Q: The target is the Na+-translocating membrane potential-generating system MpsC domain-containing protein from the Terrabacteria group.

Target sequence: MGDSKRGRELQFANLVRSYRKNHIGKGPEKIKITFSGNWAIAHMSGNLSPVERFIASSEQGRMMIWQARTHMIKELYSQTRPKEMEELVGAKFVQLFTDINVEKDETVSVFVFDRPIDGSDTMHTI

Starting nanobody sequence: EVQLVESGGGLVQPGGSLRLSCAASGFSESDIATGWFRQAPGQEREFVAAILRYSGYTDYSDSAEGRFTISRDNAKNTVYLQMNSLKPEDTGVYFCARRFLSYSGPEYSVWGQGTQVTVSS

This is the structural model for those sequences.
């Protein structure tokens, strides 16, 4: 039971890494996923590329990175439903909340689904 | 509408192998996995293996792990169950089923008619 939920959380983390690498060019260096009710909560660090870290040395650069890592990422998920994540958790994706502390290179994201995802795996159940 | 047809069952000696096929017709954007289940006489259907439609991740029952392999051929719209090292306790009717993501949650709502697997000397 706990291993099943933890296994899905680890698989969800791998999907987030892949998605970010494929669509942005770099995945986070560290990621932890926690399922809680309808939410998949992602704690990520080491998100920024070397170019972004260089740009982040100024206030204007940090503002630009913040917009890209919040608004553009939300738009990406709204334009392309994350079907692999949906099949993994057995629920339809609703929306993403996300914010980044650019100076610390730390992101928190909440993937919201249309039903609870924090129970045991039901793939075995008819 | 999705319809499923199983094939590949038969009589085999212990230690033998069989490859089951689950051919599907039709598509639904809501189907998210294919599962194999089996049923021995007087018993309930039990889970054997499943493969997720988009990611391709697989899951197995304890009895199937290490002996059975589920796979798919998207071009043929077919899911396979390769069964090796078969034992008499593997005897039963094998069903494939499609798991759908519906308003009320995921469920196996489309089933094939089954294919008989008999393992005996």
């Amino acid at each position: 039971m706990g291993d099943s939920k933890r296994g899905r959380e680890l698989q969800f983390a791998n999907l987030v890494r892949s998605y970010r690498k494929n669509h942005i060019g770099k995945g986070p260096e560290k990621i932890k996923i926690t399922f809680s009710g309808n939410w998949a909560i992602a704690h990520m660090s080491g998100n920024l590329s070397p170019v972004e870290r260089f740009i982040a040395s100024s206030e204007q650069g940090r503002m630009m990175i913040w917009q890209a890592r919040t608004h553009m990422i939300k738009e990406l998920y709204s334009q392309t439903r994350p079907k692999e994540m949906e099949e993994l958790v057995g629920a339809k994706f609703v929306q993403l909340f996300t914010d980044i502390n650019v100076e610390k290179d730390e992101t928190v994201s909440v993937f919201v689904f249309d039903r609870p995802i924090d129970g045991s795996d039901t793939m075995h159940t008819i | 509408e999705v319809q499923l047809v199983e094939s590949g069952g038969g009589l085999v000696q212990p230690g033998g192998s069989l490859r089951l096929s689950c051919a599907a017709s039709g598509f639904s954007e809501s189907d998210i996995a294919t599962g194999w289940f089996r049923q021995a006489p007087g018993q309930e259907r039990e889970f054997v293996a499943a493969i997720l439609r988009y990611s391709g991740y697989t899951d197995y029952s304890d009895s199937a792990e290490g002996r059975f392999t589920i796979s798919r051929d998207n071009a043929k719209n077919t899911v396979y169950l390769q069964m090796n090292s078969l034992k008499p306790e593997d005897t039963g009717v094998y069903f494939c089923a499609r798991r759908f993501l519906s308003y009320s949650g995921p469920e196996y709502s489309v089933w094939g008619q089954g294919t008989q697997v008999t393992v005996s000397s």

All structures here come from modelling, and the effects on binding are predicted from them rather than measured.

With residues numbered sequentially along each chain, what does p.Ser102Asp do in the binder's CDR3?

A: It is predicted to be severely damaging. Ser102 has no steady contact with the target, yet the aspartate variant cannot be placed on it with confidence. The contacts don't explain the loss, and the starting design remains the parent.

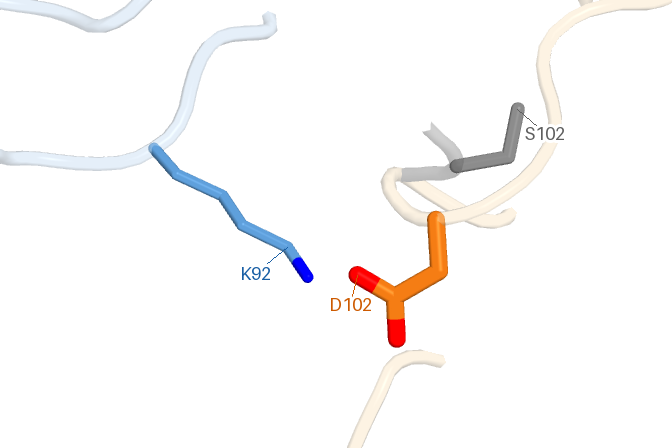
The p.Ser102Asp edit is overlaid on the parent's pose near target Lys92, with the old side chain gray, the new one orange and the target blue. These views use one predicted model apiece and draw its polar contacts as dashes; the description keeps to bonds found in a majority of the models.

Q: What about p.Pro106Ala, further along CDR3?

A: This too is predicted to be highly damaging. Pro106 rests against target Gly90 and Arg115, while the alanine variant has no reliable bound arrangement. Proline restricts the backbone, so its ring may shape the loop as well as supply contact surface.

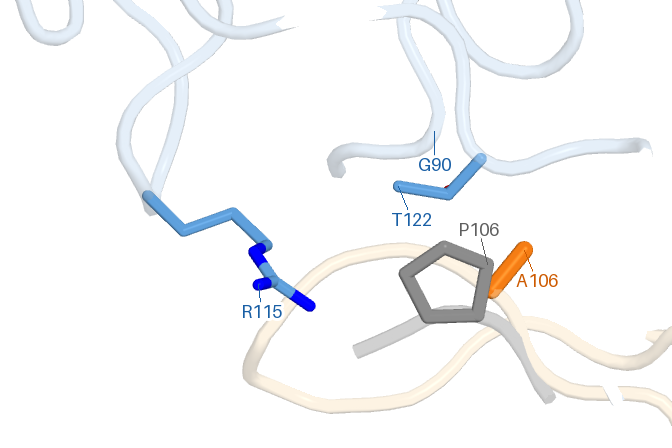
The p.Pro106Ala edit is shown on the parent's pose with target Gly90, Arg115 and Thr122.

Q: How does p.Tyr54Gly + p.Gly105Tyr fare, spanning CDR2 and CDR3?

A: The pair is predicted to be very damaging. In the parent, Tyr54 lies against target Lys83, Glu84 and Glu87 and hydrogen-bonds to Glu87 through its backbone, while Gly105 just grazes target Arg115. The variant's placement is uncertain. Stripping a side chain from one loop or crowding the other could each be responsible.

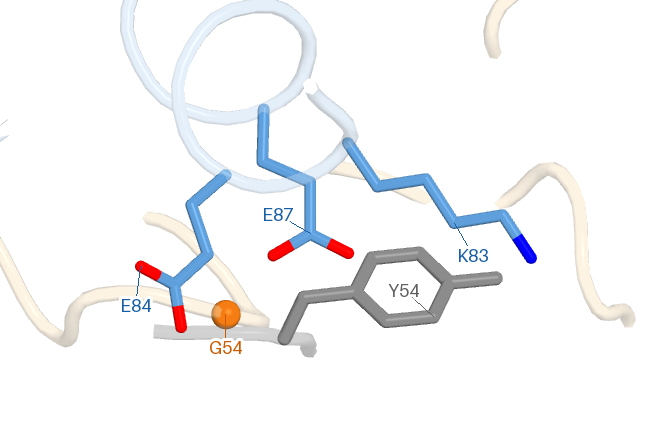
The p.Tyr54Gly edit appears with target Lys83, Glu84 and Glu87.

Q: And p.Leu52Tyr in CDR2?

A: A strongly damaging effect is predicted. Leu52 nestles against target Glu87 and Met123, and no dependable complex emerges with tyrosine. The larger ring probably doesn't fit the space between those two stretches of the target.

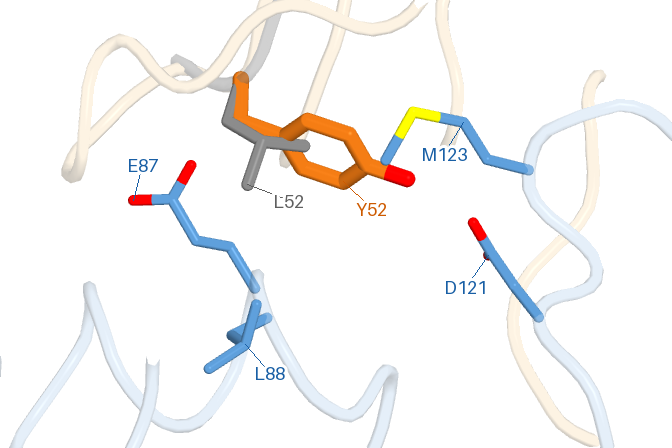
The p.Leu52Tyr edit is laid onto the parent's pose among target Glu87, Leu88, Asp121 and Met123.

Q: What happens next door, with p.Arg53Gly?

A: It is predicted to be severely damaging. Arg53 hydrogen-bonds to target Glu87 through its backbone. Glycine could in principle do the same, but the variant finds no convincing position on the target. Added flexibility may unsettle the loop that presents that backbone.

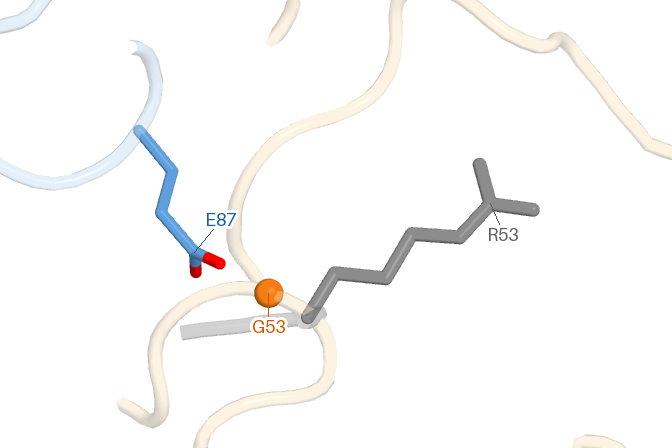
The p.Arg53Gly edit is overlaid on the parent's pose beside target Glu87.

Q: What of p.Asp59Thr + p.Arg99Thr, in CDR2 and CDR3?

A: Together they are predicted to be highly damaging. Asp59 touches target Met123 and His124 and hydrogen-bonds to the histidine. Arg99 also touches Met123 and hydrogen-bonds to target Thr122, including its backbone. The variant cannot be positioned reliably. Threonine may lack the reach or charge for these roles, though neither edit is isolated.

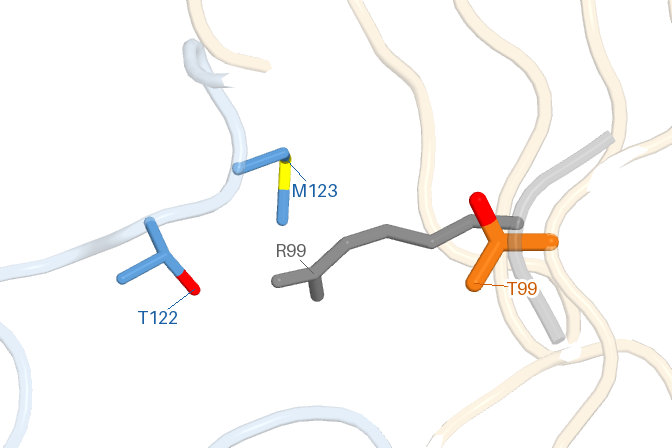
The p.Arg99Thr edit is shown on the parent's pose with target Thr122 and Met123.

Q: How does p.Tyr54Leu + p.Ser55Thr fare in CDR2?

A: This variant is predicted to be advantageous and becomes the parent. Leu54 keeps tyrosine's contacts with target Lys83, Glu84 and Glu87, so an aromatic ring seems unnecessary. Both edited positions retain their backbone hydrogen bonds to Glu87, while Thr55 adds another hydrogen bond to it and leans on Glu84. Threonine's hydroxyl and methyl plausibly suit glutamate's polar tip and nonpolar stem.

Elsewhere, binder Leu52 gains contact with target Leu88 and binder Leu101 with target Glu86, while binder Arg99 loses its packing against target Met123. The credit belongs to the pair.

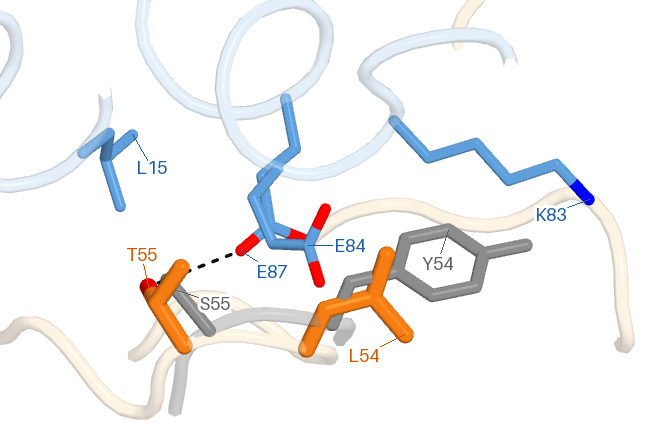
The p.Tyr54Leu + p.Ser55Thr edits appear with target Leu15, Lys83, Glu84 and Glu87.

Q: What does p.Thr55Lys do to this parent?

A: It is predicted to be very damaging. Thr55 sits against target Glu84 and bonds twice to Glu87, whereas lysine leaves the bound arrangement uncertain. A positive charge might seem to suit these glutamates, but the site apparently prefers a compact side chain.

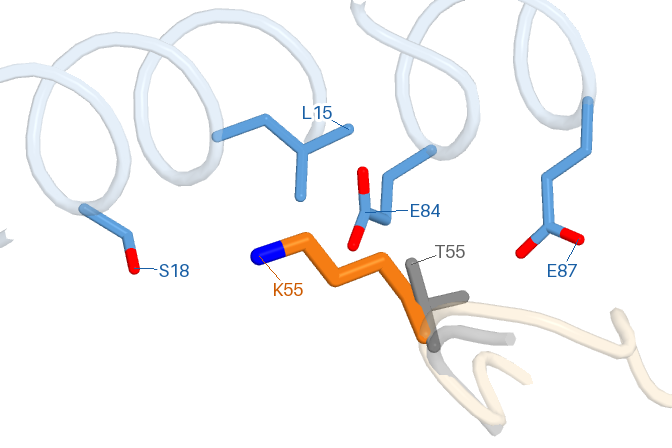
The p.Thr55Lys edit is laid onto the parent's pose with target Leu15, Ser18, Glu84 and Glu87.

Q: And p.Tyr103Asp in CDR3?

A: The edit is predicted to be advantageous and is carried forward. Tyr103 has no consistent partner, but Asp103 forms a salt bridge with target Lys92. That new charge pairing is the likely source of the gain.

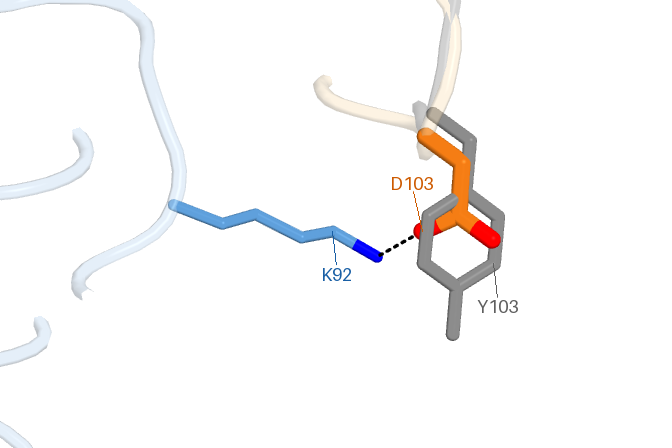
The p.Tyr103Asp edit is shown beside target Lys92.

Q: What about p.Arg53Lys + p.Leu54Asp in CDR2?

A: The combination is predicted to be severely damaging. Lys53 only brushes target Glu87, losing arginine's backbone hydrogen bond, and binder Thr55 loses its backbone bond too. Asp54 still touches and bonds to Glu87, but gives up leucine's contacts with target Lys83 and Glu84. It also puts a negative charge close to Glu87, so repulsion may contribute, although the two edits cannot be separated.

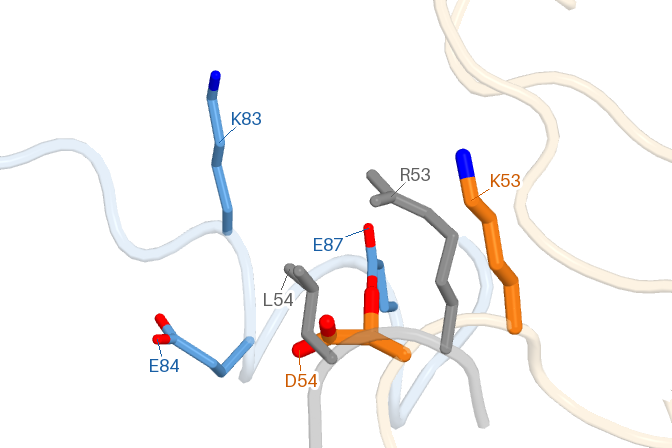
The p.Arg53Lys + p.Leu54Asp edits appear with target Lys83, Glu84 and Glu87.

Q: How does CDR3 respond to p.Asp103Leu + p.Gly105Ile?

A: The predicted effect is strongly damaging. Leu103 makes a backbone hydrogen bond to target Arg115, but the salt bridge to target Lys92 is gone. Ile105, like glycine, hardly reaches Arg115. Losing the charge pair probably matters, and extra bulk at binder position 105 may add to the cost.

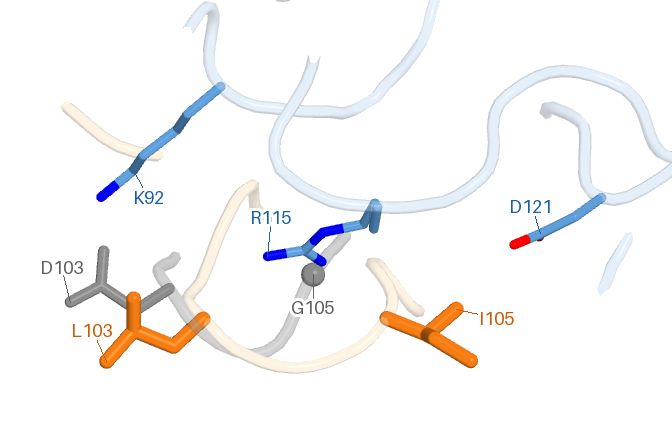
The p.Asp103Leu + p.Gly105Ile edits are shown with target Lys92, Arg115 and Asp121.

Q: What does p.Leu101Gln do in the same loop?

A: It is predicted to be highly damaging. Leu101 lies across target Glu86, Gly90, Ala91 and Lys92, and the glutamine variant yields no trustworthy complex. The side chains are similar in size, which suggests that this patch needs nonpolar surface that an amide cannot provide.

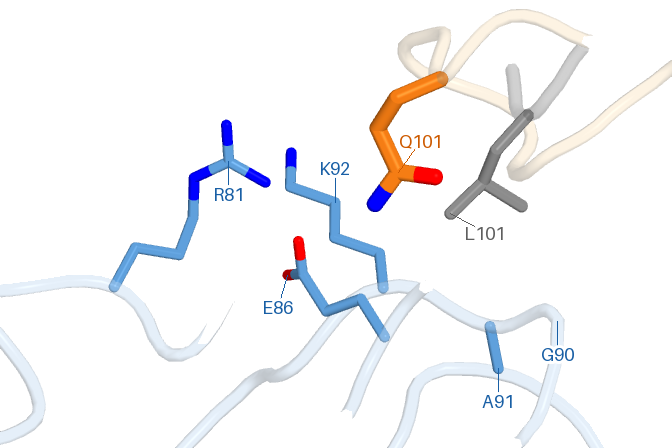
The p.Leu101Gln edit appears among target Arg81, Glu86, Gly90, Ala91 and Lys92.

Q: And p.Tyr108Ile, also in CDR3?

A: Isoleucine is predicted to be severely damaging here. Tyr108 hydrogen-bonds to the backbone of target Met123 and rests on target Thr125. The variant has no clear placement, perhaps because isoleucine is shorter and has no side-chain hydrogen-bond donor.

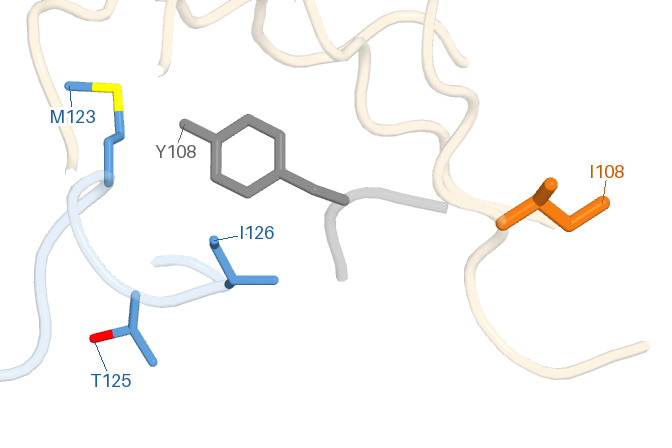
The p.Tyr108Ile edit is overlaid on the parent's pose with target Met123, Thr125 and Ile126.

Q: What happens with p.Ala33Gly in CDR1?

A: It is predicted to be advantageous, and the variant becomes the parent. Neither alanine nor glycine makes steady contact with the target, so contacts don't explain the gain. Removing the methyl group might let neighbouring binder residues settle better, but that is conjecture.

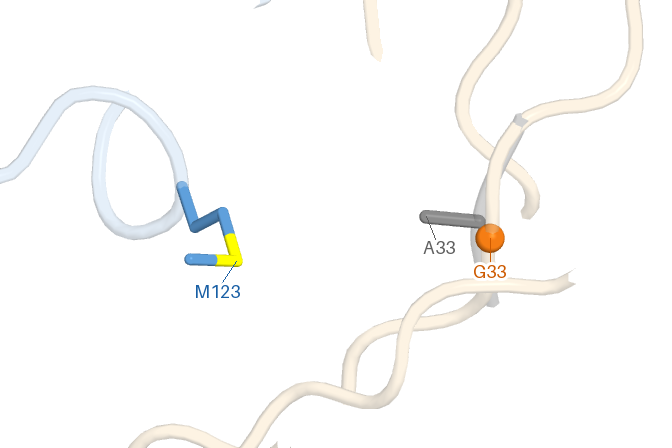
The p.Ala33Gly edit is shown with target Met123.

Q: How does p.Tyr108Val fare on this parent?

A: A very damaging effect is predicted. Here Tyr108 lies against target Met123 and Thr125 and bonds to the Met123 backbone. With valine the binder cannot be confidently placed. Like isoleucine, it probably lacks the reach and the donor this position needs.

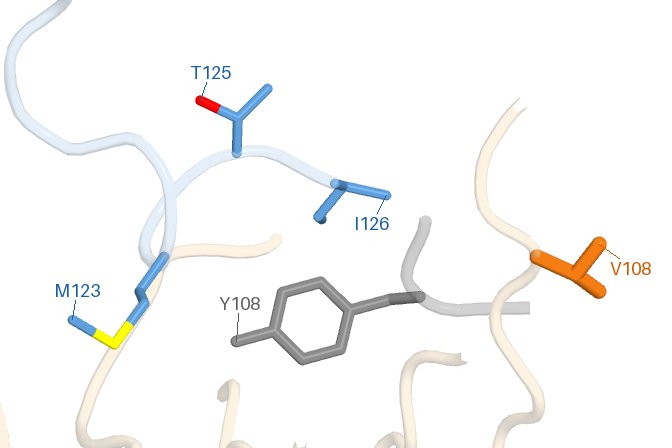
The p.Tyr108Val edit is laid onto the parent's pose beside target Met123, Thr125 and Ile126.

Q: What about p.Leu52Ser in CDR2?

A: It is predicted to be highly damaging. Leu52 contacts target Glu87, Leu88 and Met123, whereas serine merely skims Glu87. Since tyrosine also fares badly, the site seems to want a hydrophobic side chain of about leucine's size.

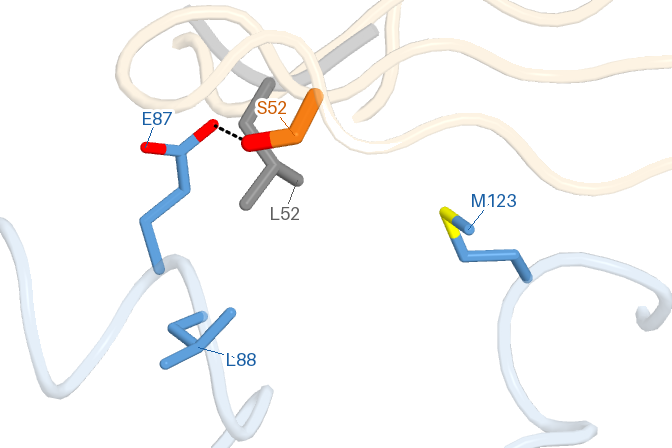
The p.Leu52Ser edit appears with target Glu87, Leu88 and Met123.

Q: And p.Tyr108Trp in CDR3?

A: Tryptophan is predicted to be tolerated, with essentially no change, so the parent keeps tyrosine. Trp108 preserves the hydrogen bond to the backbone of target Met123 but loses the packing against Met123 and Thr125. Set beside isoleucine and valine, this suggests that an aromatic side chain able to donate that bond matters more than the packing.

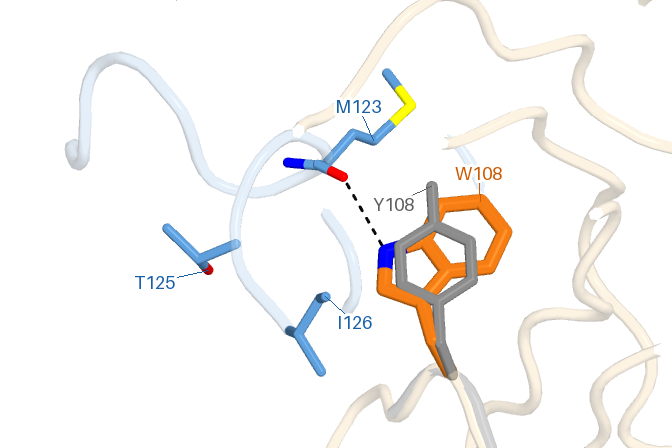
The p.Tyr108Trp edit is shown with target Met123, Thr125 and Ile126.

Q: What does p.Ile32His do in CDR1?

A: It is predicted to be damaging, though less so than the other losses, and is not kept. Both side chains touch target Glu87. Elsewhere, binder Thr55 gains contact with target Leu15, and binder Asp59 touches target Asp3 and bonds to its backbone, while binder Leu101 loses target Glu86. The binder may be shifting into a poorer fit despite the added contacts.

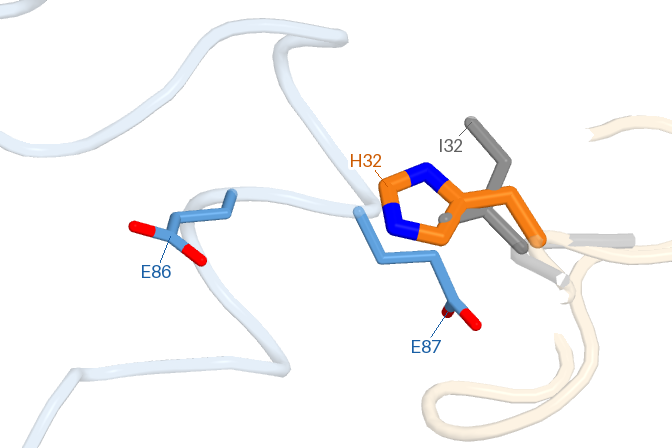
The p.Ile32His edit appears beside target Glu86 and Glu87.

Q: Which design ranks highest overall?

A: The one carrying p.Ala33Gly + p.Tyr54Leu + p.Ser55Thr + p.Tyr103Asp. Relative to the start, this set is predicted to be strongly advantageous, and its interface is modelled with confidence.

Its sequence is: EVQLVESGGGLVQPGGSLRLSCAASGFSESDIGTGWFRQAPGQEREFVAAILRLTGYTDYSDSAEGRFTISRDNAKNTVYLQMNSLKPEDTGVYFCARRFLSDSGPEYSVWGQGTQVTVSS

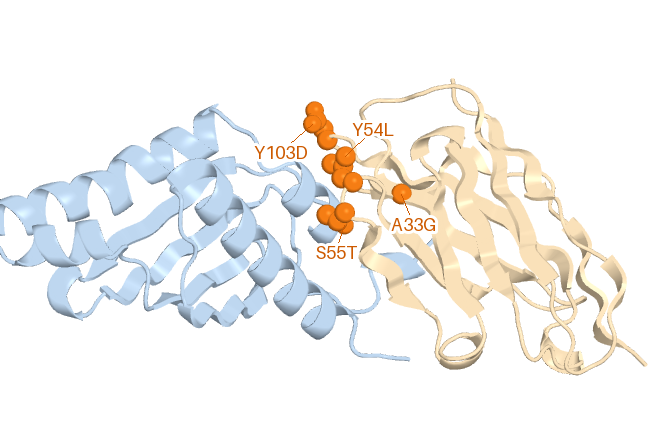
The whole complex is shown with the target pale blue, the binder pale orange and the side chains that differ from the start as orange spheres.

Q: What does this target want from a binder?

A: The predictions favor a CDR2 fitted closely around target Glu87, with backbone hydrogen bonds from binder Arg53, Leu54 and Thr55. They prefer a medium-sized hydrophobic residue at binder position 52, nonpolar surface at 54 and a compact hydroxyl-bearing residue at 55. In CDR1, they favor isoleucine at 32 and glycine at 33.

In CDR3, they favor nonpolar Leu101 against target Gly90 to Lys92, acidic Asp103 paired with Lys92, Pro106 on Gly90, and an aromatic donor at 108 for the backbone of target Met123. Binder Asp59 and Arg99, changed only together, meet target His124 and Met123. Framework residues Phe37, Arg45 and Trp111 contact target Ile126, though no variant tests them.

The predictions argue against tyrosine or serine at binder position 52, glycine at 53, lysine at 55, glutamine at 101, aspartate at 102, alanine at 106 and branched aliphatic residues at 108, and less strongly against histidine at 32. Glycine or aspartate at 54 and bulk at 105 also look unfavorable, but that evidence comes only from paired edits.